# A nanobody against a putative Nocardia regulator

The target is a putative transcriptional regulator from Nocardia, or possibly one domain of it. The binding site is largely helical, with loops and strands at its edges.

Target sequence: MDFVNQRVSENAATPFTTVMARVAAAEMAVLDLLARVPWLTVTQLAAEIELDQWVVRWAVIRLGTQRLIERRGGPDTDAWRITWRGKAFLKQIARDLEPRGRT

Starting nanobody: QVQLQESGGGLVQPGGSLRLSCAASGSISDEDFVGWYRQAPGKQREPVAISFSPEFPAYAEPVKGRFTISRDNAQNKVYLQMNSLKPEDTAVYYCWLHVWDTMEESWGQGTQVTVSS

Predicted complex (target, then binder):
């Protein structure tokens, strides 16, 4: 009984802080991708970014609440695009993190 | 909006177990987030356990290894198995649901859990 050399954590459960860190990283990856390619589903986003779908779903919820991305057509559709606010947000973040020396 | 109703709370001795149940008035799907929060007297409501998918639960540090969240989407129910209960677990426990399709969340009215000799 050698489970991939004991890669299973000694804790059977994942703490919330680990989840929040993954979601924060996913938010930026989703926003960057949608700035280049509109109308992607959670499945497509998750595959391209190489994250679990539930991580991407929570990231999409948080970005959508901030109106940085939007869903096509309503609740039965899972296709998303970046909004003008989302594009402006990315530009502002780029300025804040890398001032003038990198324009 | 989906309505949530908790049951299974009560008085239990330290080291005991309880199983909380939450009945939802609407469908729960694999894309929905379901969970349990708790609020002790004088404290803010805090997350205890969240099922982000049927295969991925996450827990607050104080309950890790003692509590297990599960869901039964076919019966629109969510459960919290609480083992090795401690006086610090005394709180009102609330069921929580975030519906992916509508982006709406719902809260139950809460069930009291008291761990005391």
């Amino acid at each position: 009984m050698d489970f991939v050399n004991q890669r299973v954590s000694e804790n059977a459960a994942t703490p919330f802080t680990t989840v929040m860190a993954r979601v924060a990283a996913a938010e930026m990856a989703v926003l960057d991708l949608l700035a280049r390619v509109p109308w992607l589903t959670v499945t497509q986003l998750a595959a391209e970014i190489e994250l679990d779908q539930w991580v991407v779903r929570w990231a999409v919820i948080r970005l959508g609440t901030q109106r940085l991305i939007e869903r096509r057509g309503g609740p039965d559709t899972d296709a998303w695009r970046i909004t003008w606010r989302g594009k402006a947000f990315l530009k502002q973040i780029a300025r804040d993190l890398e001032p003038r020396g990198r324009t | 909006q989906v309505q949530l109703q908790e049951s299974g709370g009560g008085l239990v001795q330290p080291g005991g177990s309880l199983r909380l149940s939450c009945a939802a008035s609407g469908s729960i799907s694999d894309e929905d987030f379901v969970g349990w929060y708790r609020q002790a007297p004088g404290k803010q409501r805090e997350p205890v356990a969240i099922s982000f998918s049927p295969e991925f639960p996450a827990y607050a540090e104080p309950v890790k290894g003692r509590f297990t969240i599960s869901r039964d989407n076919a019966q629109n129910k969510v459960y919290l198995q609480m083992n090795s209960l401690k006086p610090e677990d005394t709180a009102v426990y609330y069921c929580w649901l975030h519906v992916w399709d509508t982006m709406e969340e719902s809260w139950g009215q809460g069930t009291q859990v008291t761990v005391s000799s």

Numbering runs sequentially along each chain, without an antibody scheme, and all mutations are in the nanobody. Every structure and outcome here is computed, not measured by experiment.

## CDR2 and CDR1

CDR2's Pro57 only grazes target Thr14. Is p.Pro57Asn predicted to be better, worse or a tie? Better, and it is carried forward. Asn57 brushes target Asn11 and Thr14, too lightly to explain the gain.

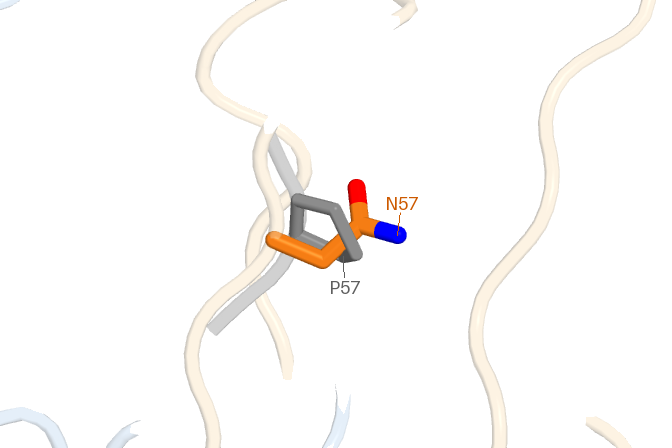
Close-up of p.Pro57Asn, with no target residue near enough to draw; in the close-ups, old side chains are gray, new ones orange and target residues blue. In every panel, a dashed line is a polar contact in that particular model; the description keeps to bonds found in a majority of the models.

Ala58 in CDR2 rests against target Phe16. How would p.Ala58Ser change engagement? It is predicted to weaken greatly, and no reliable complex emerges. A hydroxyl may be unwelcome in this tight, nonpolar spot.

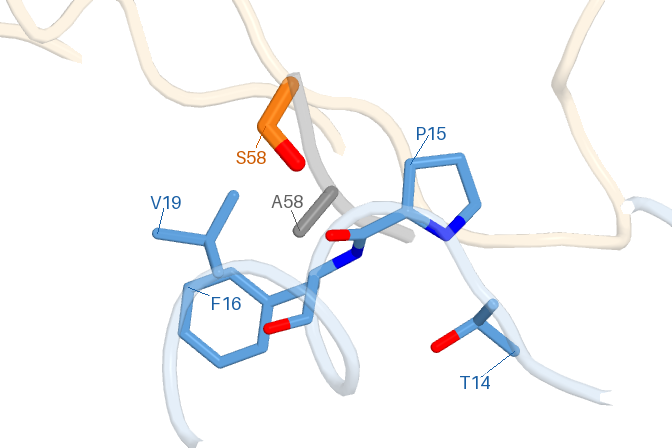
p.Ala58Ser with target Thr14, Pro15, Phe16 and Val19.

CDR1's Glu31 lies against target Arg57, with a backbone hydrogen bond to it, and CDR2's Ser53 touches target Trp54. Where does p.Glu31Asn with p.Ser53Trp rank? Far below the best design so far, with no dependable modelled pose. Lost charge or added bulk could be responsible.

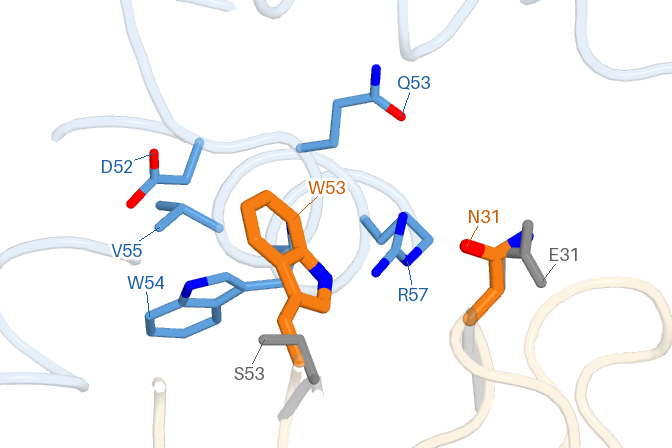
p.Glu31Asn and p.Ser53Trp overlaid on the earlier pose, with target Trp54 and Arg57.

CDR2's Tyr59 touches target Ala13 and forms backbone-to-backbone hydrogen bonds with Thr14 and Phe16. What affinity change is expected from p.Tyr59Val plus p.Glu31Tyr, at the Arg57 contact? A large decrease. The nanobody cannot be placed with confidence, and the two effects are inseparable.

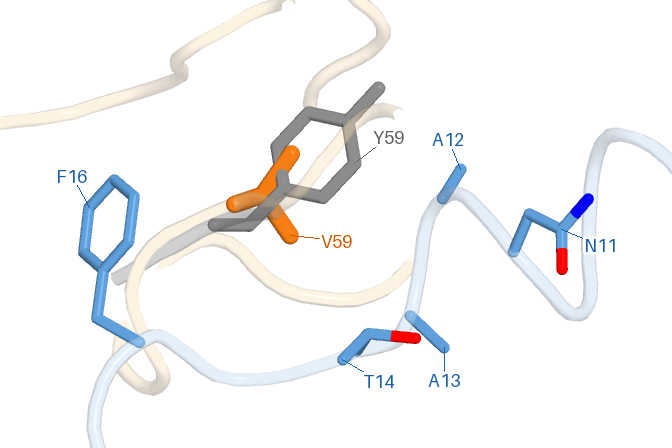
p.Tyr59Val overlaid on the earlier pose, with target Ala13, Thr14 and Phe16.

## In and around CDR3

His98 in CDR3 leans on target Ile61. Does p.His98Val strengthen or weaken the complex? It weakens the predicted complex. Valine scarcely reaches Ile61, which suggests that this position needs a longer side chain.

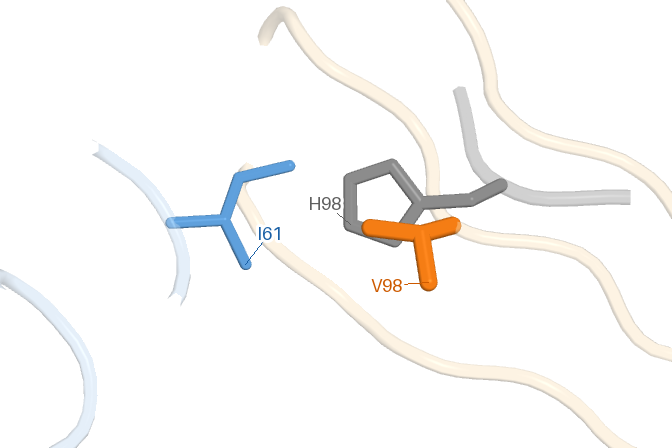
p.His98Val with target Ile61.

Ala58 meets target Phe16, while CDR3's Trp96 meets target Trp58. Is p.Ala58Tyr with p.Trp96Gly better, worse or a tie? Far worse in the prediction, with no trustworthy pose. Tyrosine may crowd one patch while glycine hollows out the other.

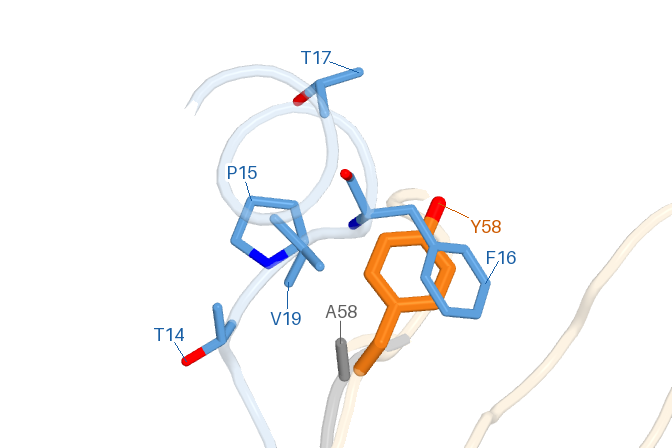
p.Ala58Tyr overlaid on the earlier pose, with target Thr14, Phe16 and Val19.

CDR3's Glu105 has no lasting contact with the target. How would p.Glu105Asp affect engagement? It is predicted to strengthen it, and the mutation joins Asn57 in the best design so far. Aspartate makes no steady contact either, so the contacts offer no explanation.

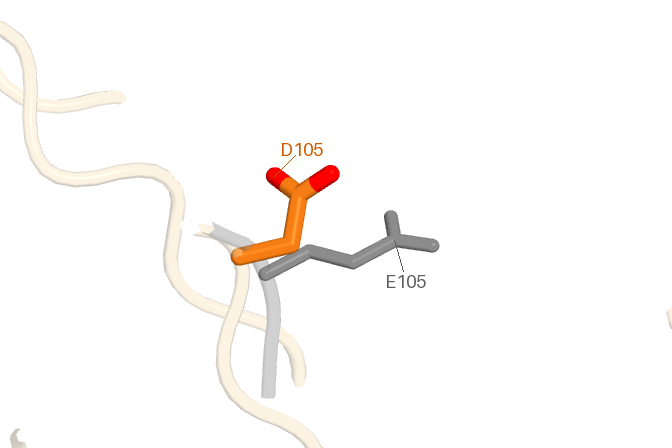
p.Glu105Asp, with no target residue near enough to draw.

## The aromatic and nonpolar contacts

CDR1's Phe33 spans target Arg57, Trp58 and Ile61. How should p.Phe33Val rank? Far below the best design so far in predicted binding. Valine keeps only Trp58. Nanobody Trp100 gains a backbone hydrogen bond to target Arg71, but Glu31 loses its bond to Arg57 and Lys64 leaves target Pro15. The phenyl ring seems sized to bridge this patch.

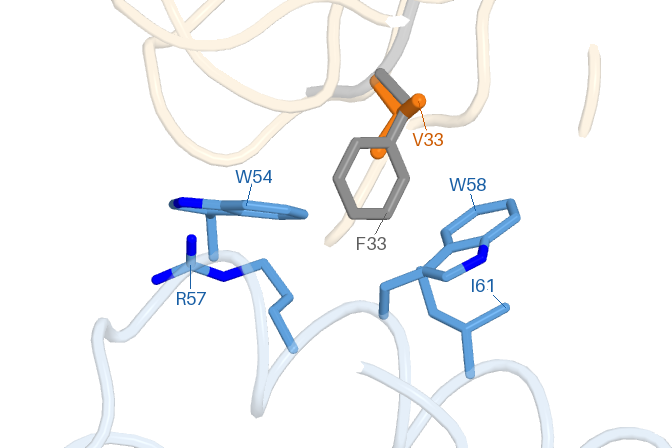
p.Phe33Val with target Arg57, Trp58 and Ile61.

Tyr59 both touches target Ala13 and pairs with the target's backbone. What is expected of affinity after p.Tyr59Leu? A steep drop. The backbone bonds survive, but the Ala13 contact goes, as does that of nanobody Lys64 with Pro15. Backbone pairing alone appears insufficient.

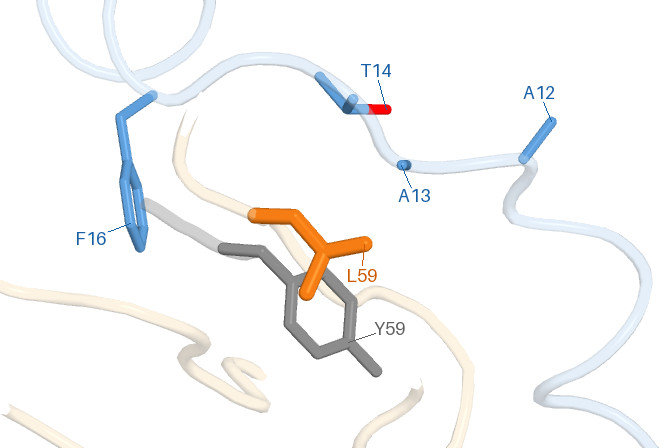
p.Tyr59Leu with target Ala13, Thr14 and Phe16.

CDR2's Phe52 nestles among target Val19, Met20, Trp54 and Trp58, and CDR3's Trp100 covers target Val42, Arg57, Val60, Ile61 and Asp78. Does p.Phe52Gly with p.Trp100Ala strengthen or weaken the complex? It sharply weakens the modelled complex, leaving no credible pose. Removing both rings probably sacrifices much buried surface, though neither loss is isolated.

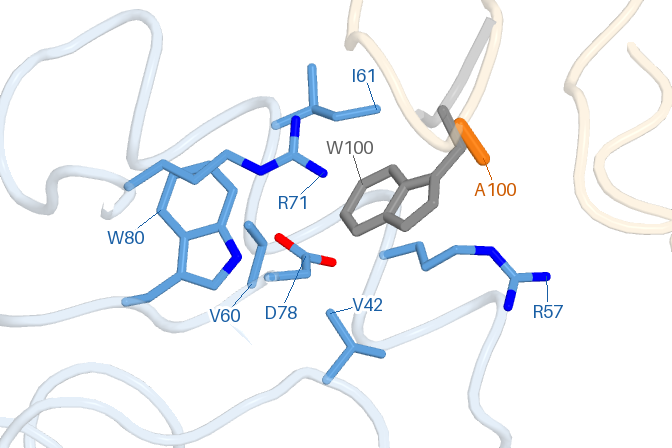
p.Trp100Ala overlaid on the earlier pose, with target Val42, Arg57, Val60, Ile61 and Asp78.

Is p.Tyr59Phe, which takes just the hydroxyl from the residue touching target Ala13, better, worse or a tie? Worse, by prediction. The backbone bonds hold, the contact shifts to target Ala12, and nanobody Glu55 gains a backbone hydrogen bond to target Asn11. Phenylalanine costs less than leucine, suggesting that ring and hydroxyl both contribute.

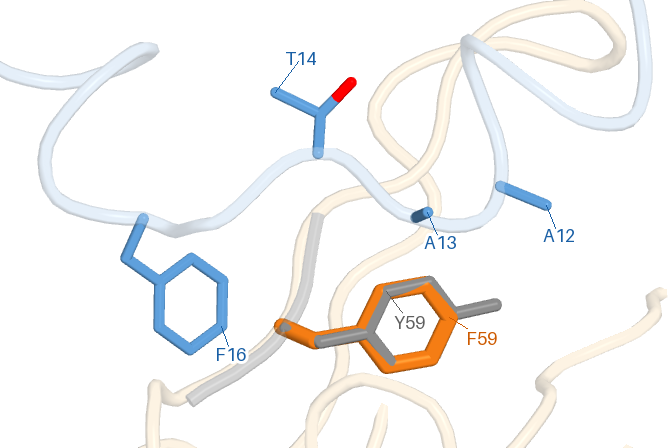
p.Tyr59Phe with target Ala12, Ala13, Thr14 and Phe16.

CDR2's Phe56 contacts target Thr14, Val19 and Trp54. How would p.Phe56Ile alter engagement? Predicted engagement becomes much weaker. Isoleucine retains only Trp54, and Glu31's bond to target Arg57 disappears while Trp100 gains one to target Arg71. A branched side chain apparently lacks the ring's reach.

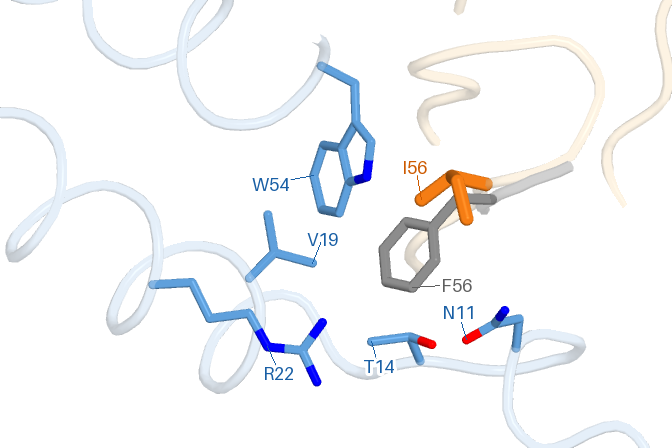
p.Phe56Ile with target Thr14, Val19 and Trp54.

Phe52 sits by target Val19, Met20, Trp54 and Trp58, and Tyr59 by Ala13. Where does p.Phe52Tyr with p.Tyr59Leu rank? Far below the best design so far, without a convincing modelled pose. Leu59 is already costly alone, so the effect of Tyr52 remains uncertain.

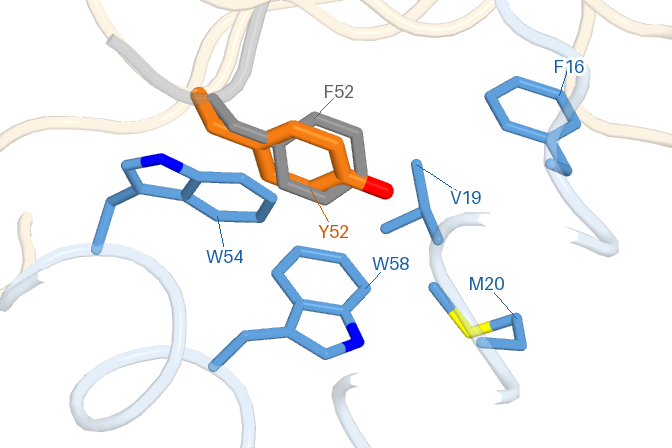
p.Phe52Tyr overlaid on the earlier pose, with target Val19, Met20, Trp54 and Trp58.

CDR2's Ile50 presses against target Phe16. What affinity change is expected from p.Ile50Tyr? A large decrease. Tyrosine still meets Phe16, but nanobody Tyr59 loses its Ala13 contact and its backbone bond to Phe16, and Lys64 loses Pro15. The larger ring may push this target segment away.

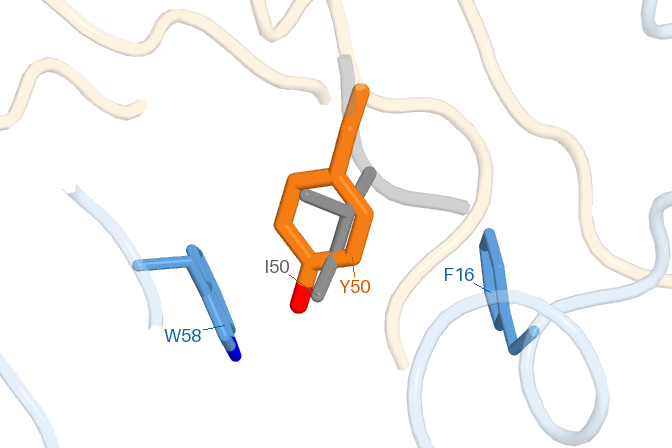
p.Ile50Tyr with target Phe16 and Trp58.

## Contacts along Trp54, Arg57, Ile61 and Arg71

In CDR3, His98 touches target Ile61 and Asp101 makes a backbone hydrogen bond to target Arg71. Does p.His98Phe with p.Asp101Thr strengthen or weaken the complex? It strengthens the predicted complex, and both mutations are kept. Both contacts persist. A nonpolar ring may suit Ile61, offering reach that valine lacks, but neither mutation can be credited alone.

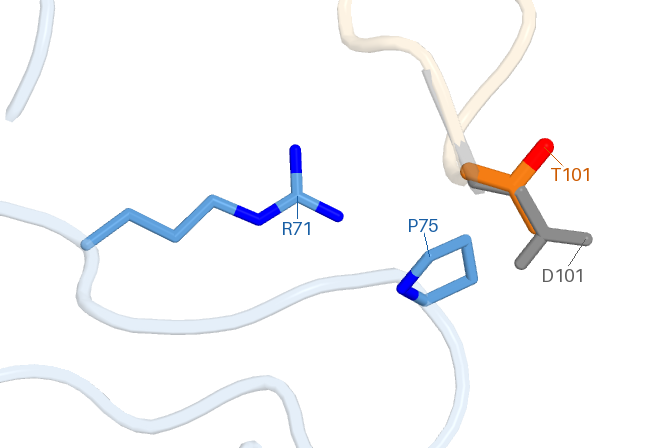
p.Asp101Thr with target Arg71 and Pro75.

Ser53 touches target Trp54, and nanobody Asn57 skims target Thr14. Is p.Ser53Thr with p.Asn57Ser better, worse or a tie? Far worse, as computed. Both contacts remain, while nanobody Ala58 gains target Val19 and Ile50 loses Trp58. These small shifts do not readily explain so large a loss.

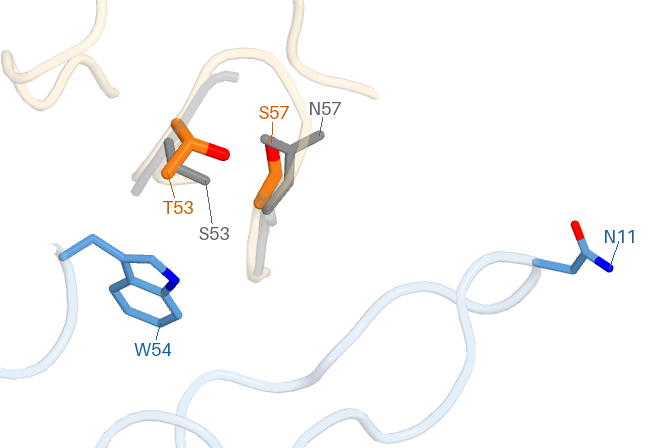
p.Ser53Thr and p.Asn57Ser with target Asn11 and Trp54.

How would p.Phe33Trp, enlarging the ring against target Arg57, Trp58 and Ile61, change engagement? It is predicted to weaken severely, and no reliable pose is found. Since valine also fares badly, the space seems closely matched to phenylalanine.

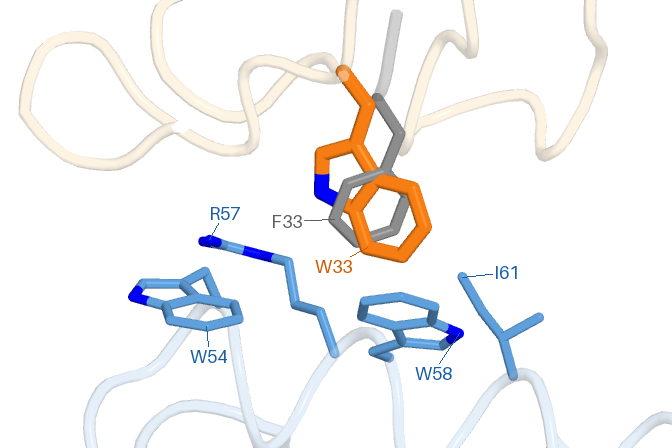
p.Phe33Trp with target Arg57, Trp58 and Ile61.

Glu31 lies against target Arg57 and hydrogen-bonds to it through the backbone. How should p.Glu31Lys rank? Far below the best design so far, with no confidently modelled complex. Lysine may repel the arginine, and the earlier paired variants with neutral residues here are also consistent with a preference for negative charge.

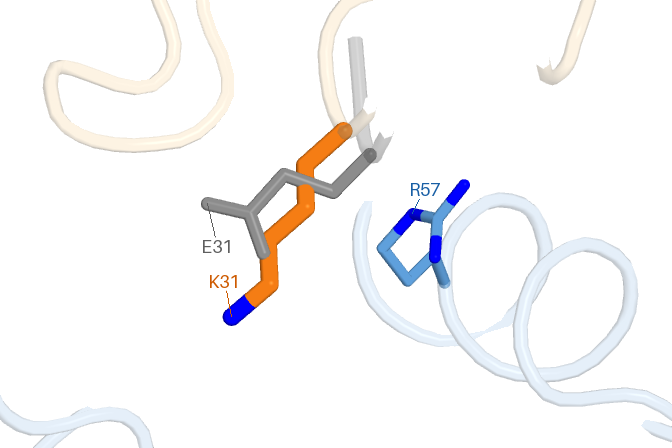
p.Glu31Lys with target Arg57.

## What the target wants from a binder

The best design overall carries p.Pro57Asn, p.His98Phe, p.Asp101Thr and p.Glu105Asp. It ranks far above the start in predicted binding, and its interface is modelled with confidence.

Final sequence: QVQLQESGGGLVQPGGSLRLSCAASGSISDEDFVGWYRQAPGKQREPVAISFSPEFNAYAEPVKGRFTISRDNAQNKVYLQMNSLKPEDTAVYYCWLFVWTTMEDSWGQGTQVTVSS

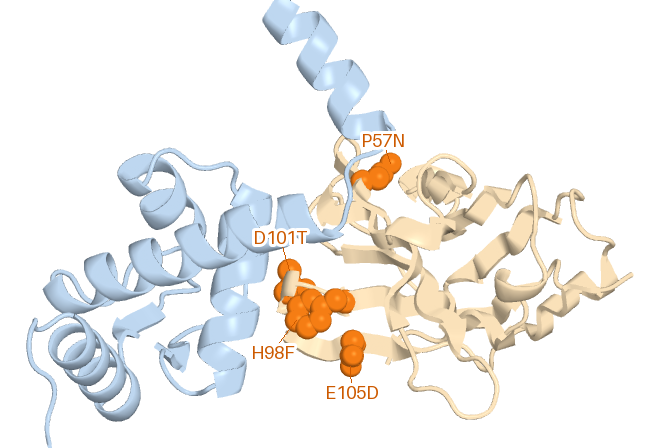
The whole final complex, with the target pale blue, the nanobody pale orange and side chains that differ from the start as orange spheres.

Around target Phe16 and the loop before it, the predictions favor a snug nonpolar fit from nanobody Ile50 and Ala58, with Tyr59 supplying backbone pairing and a full tyrosine side chain.

Along the target helix from Trp54 to Ile61, they favor phenylalanine at nanobody positions 33 and 56, a ring at 98 and glutamate at 31. Phe52, Trp96 and Trp100 also cover this helix, though they are mutated only in pairs. Asn57 and Asp105 help for reasons the contacts leave unclear, and Thr101 is supported only alongside Phe98.

The predictions argue against shrinking the interface rings, adding bulk at 33 or 50, placing a hydroxyl at 58, or setting a positive charge opposite target Arg57.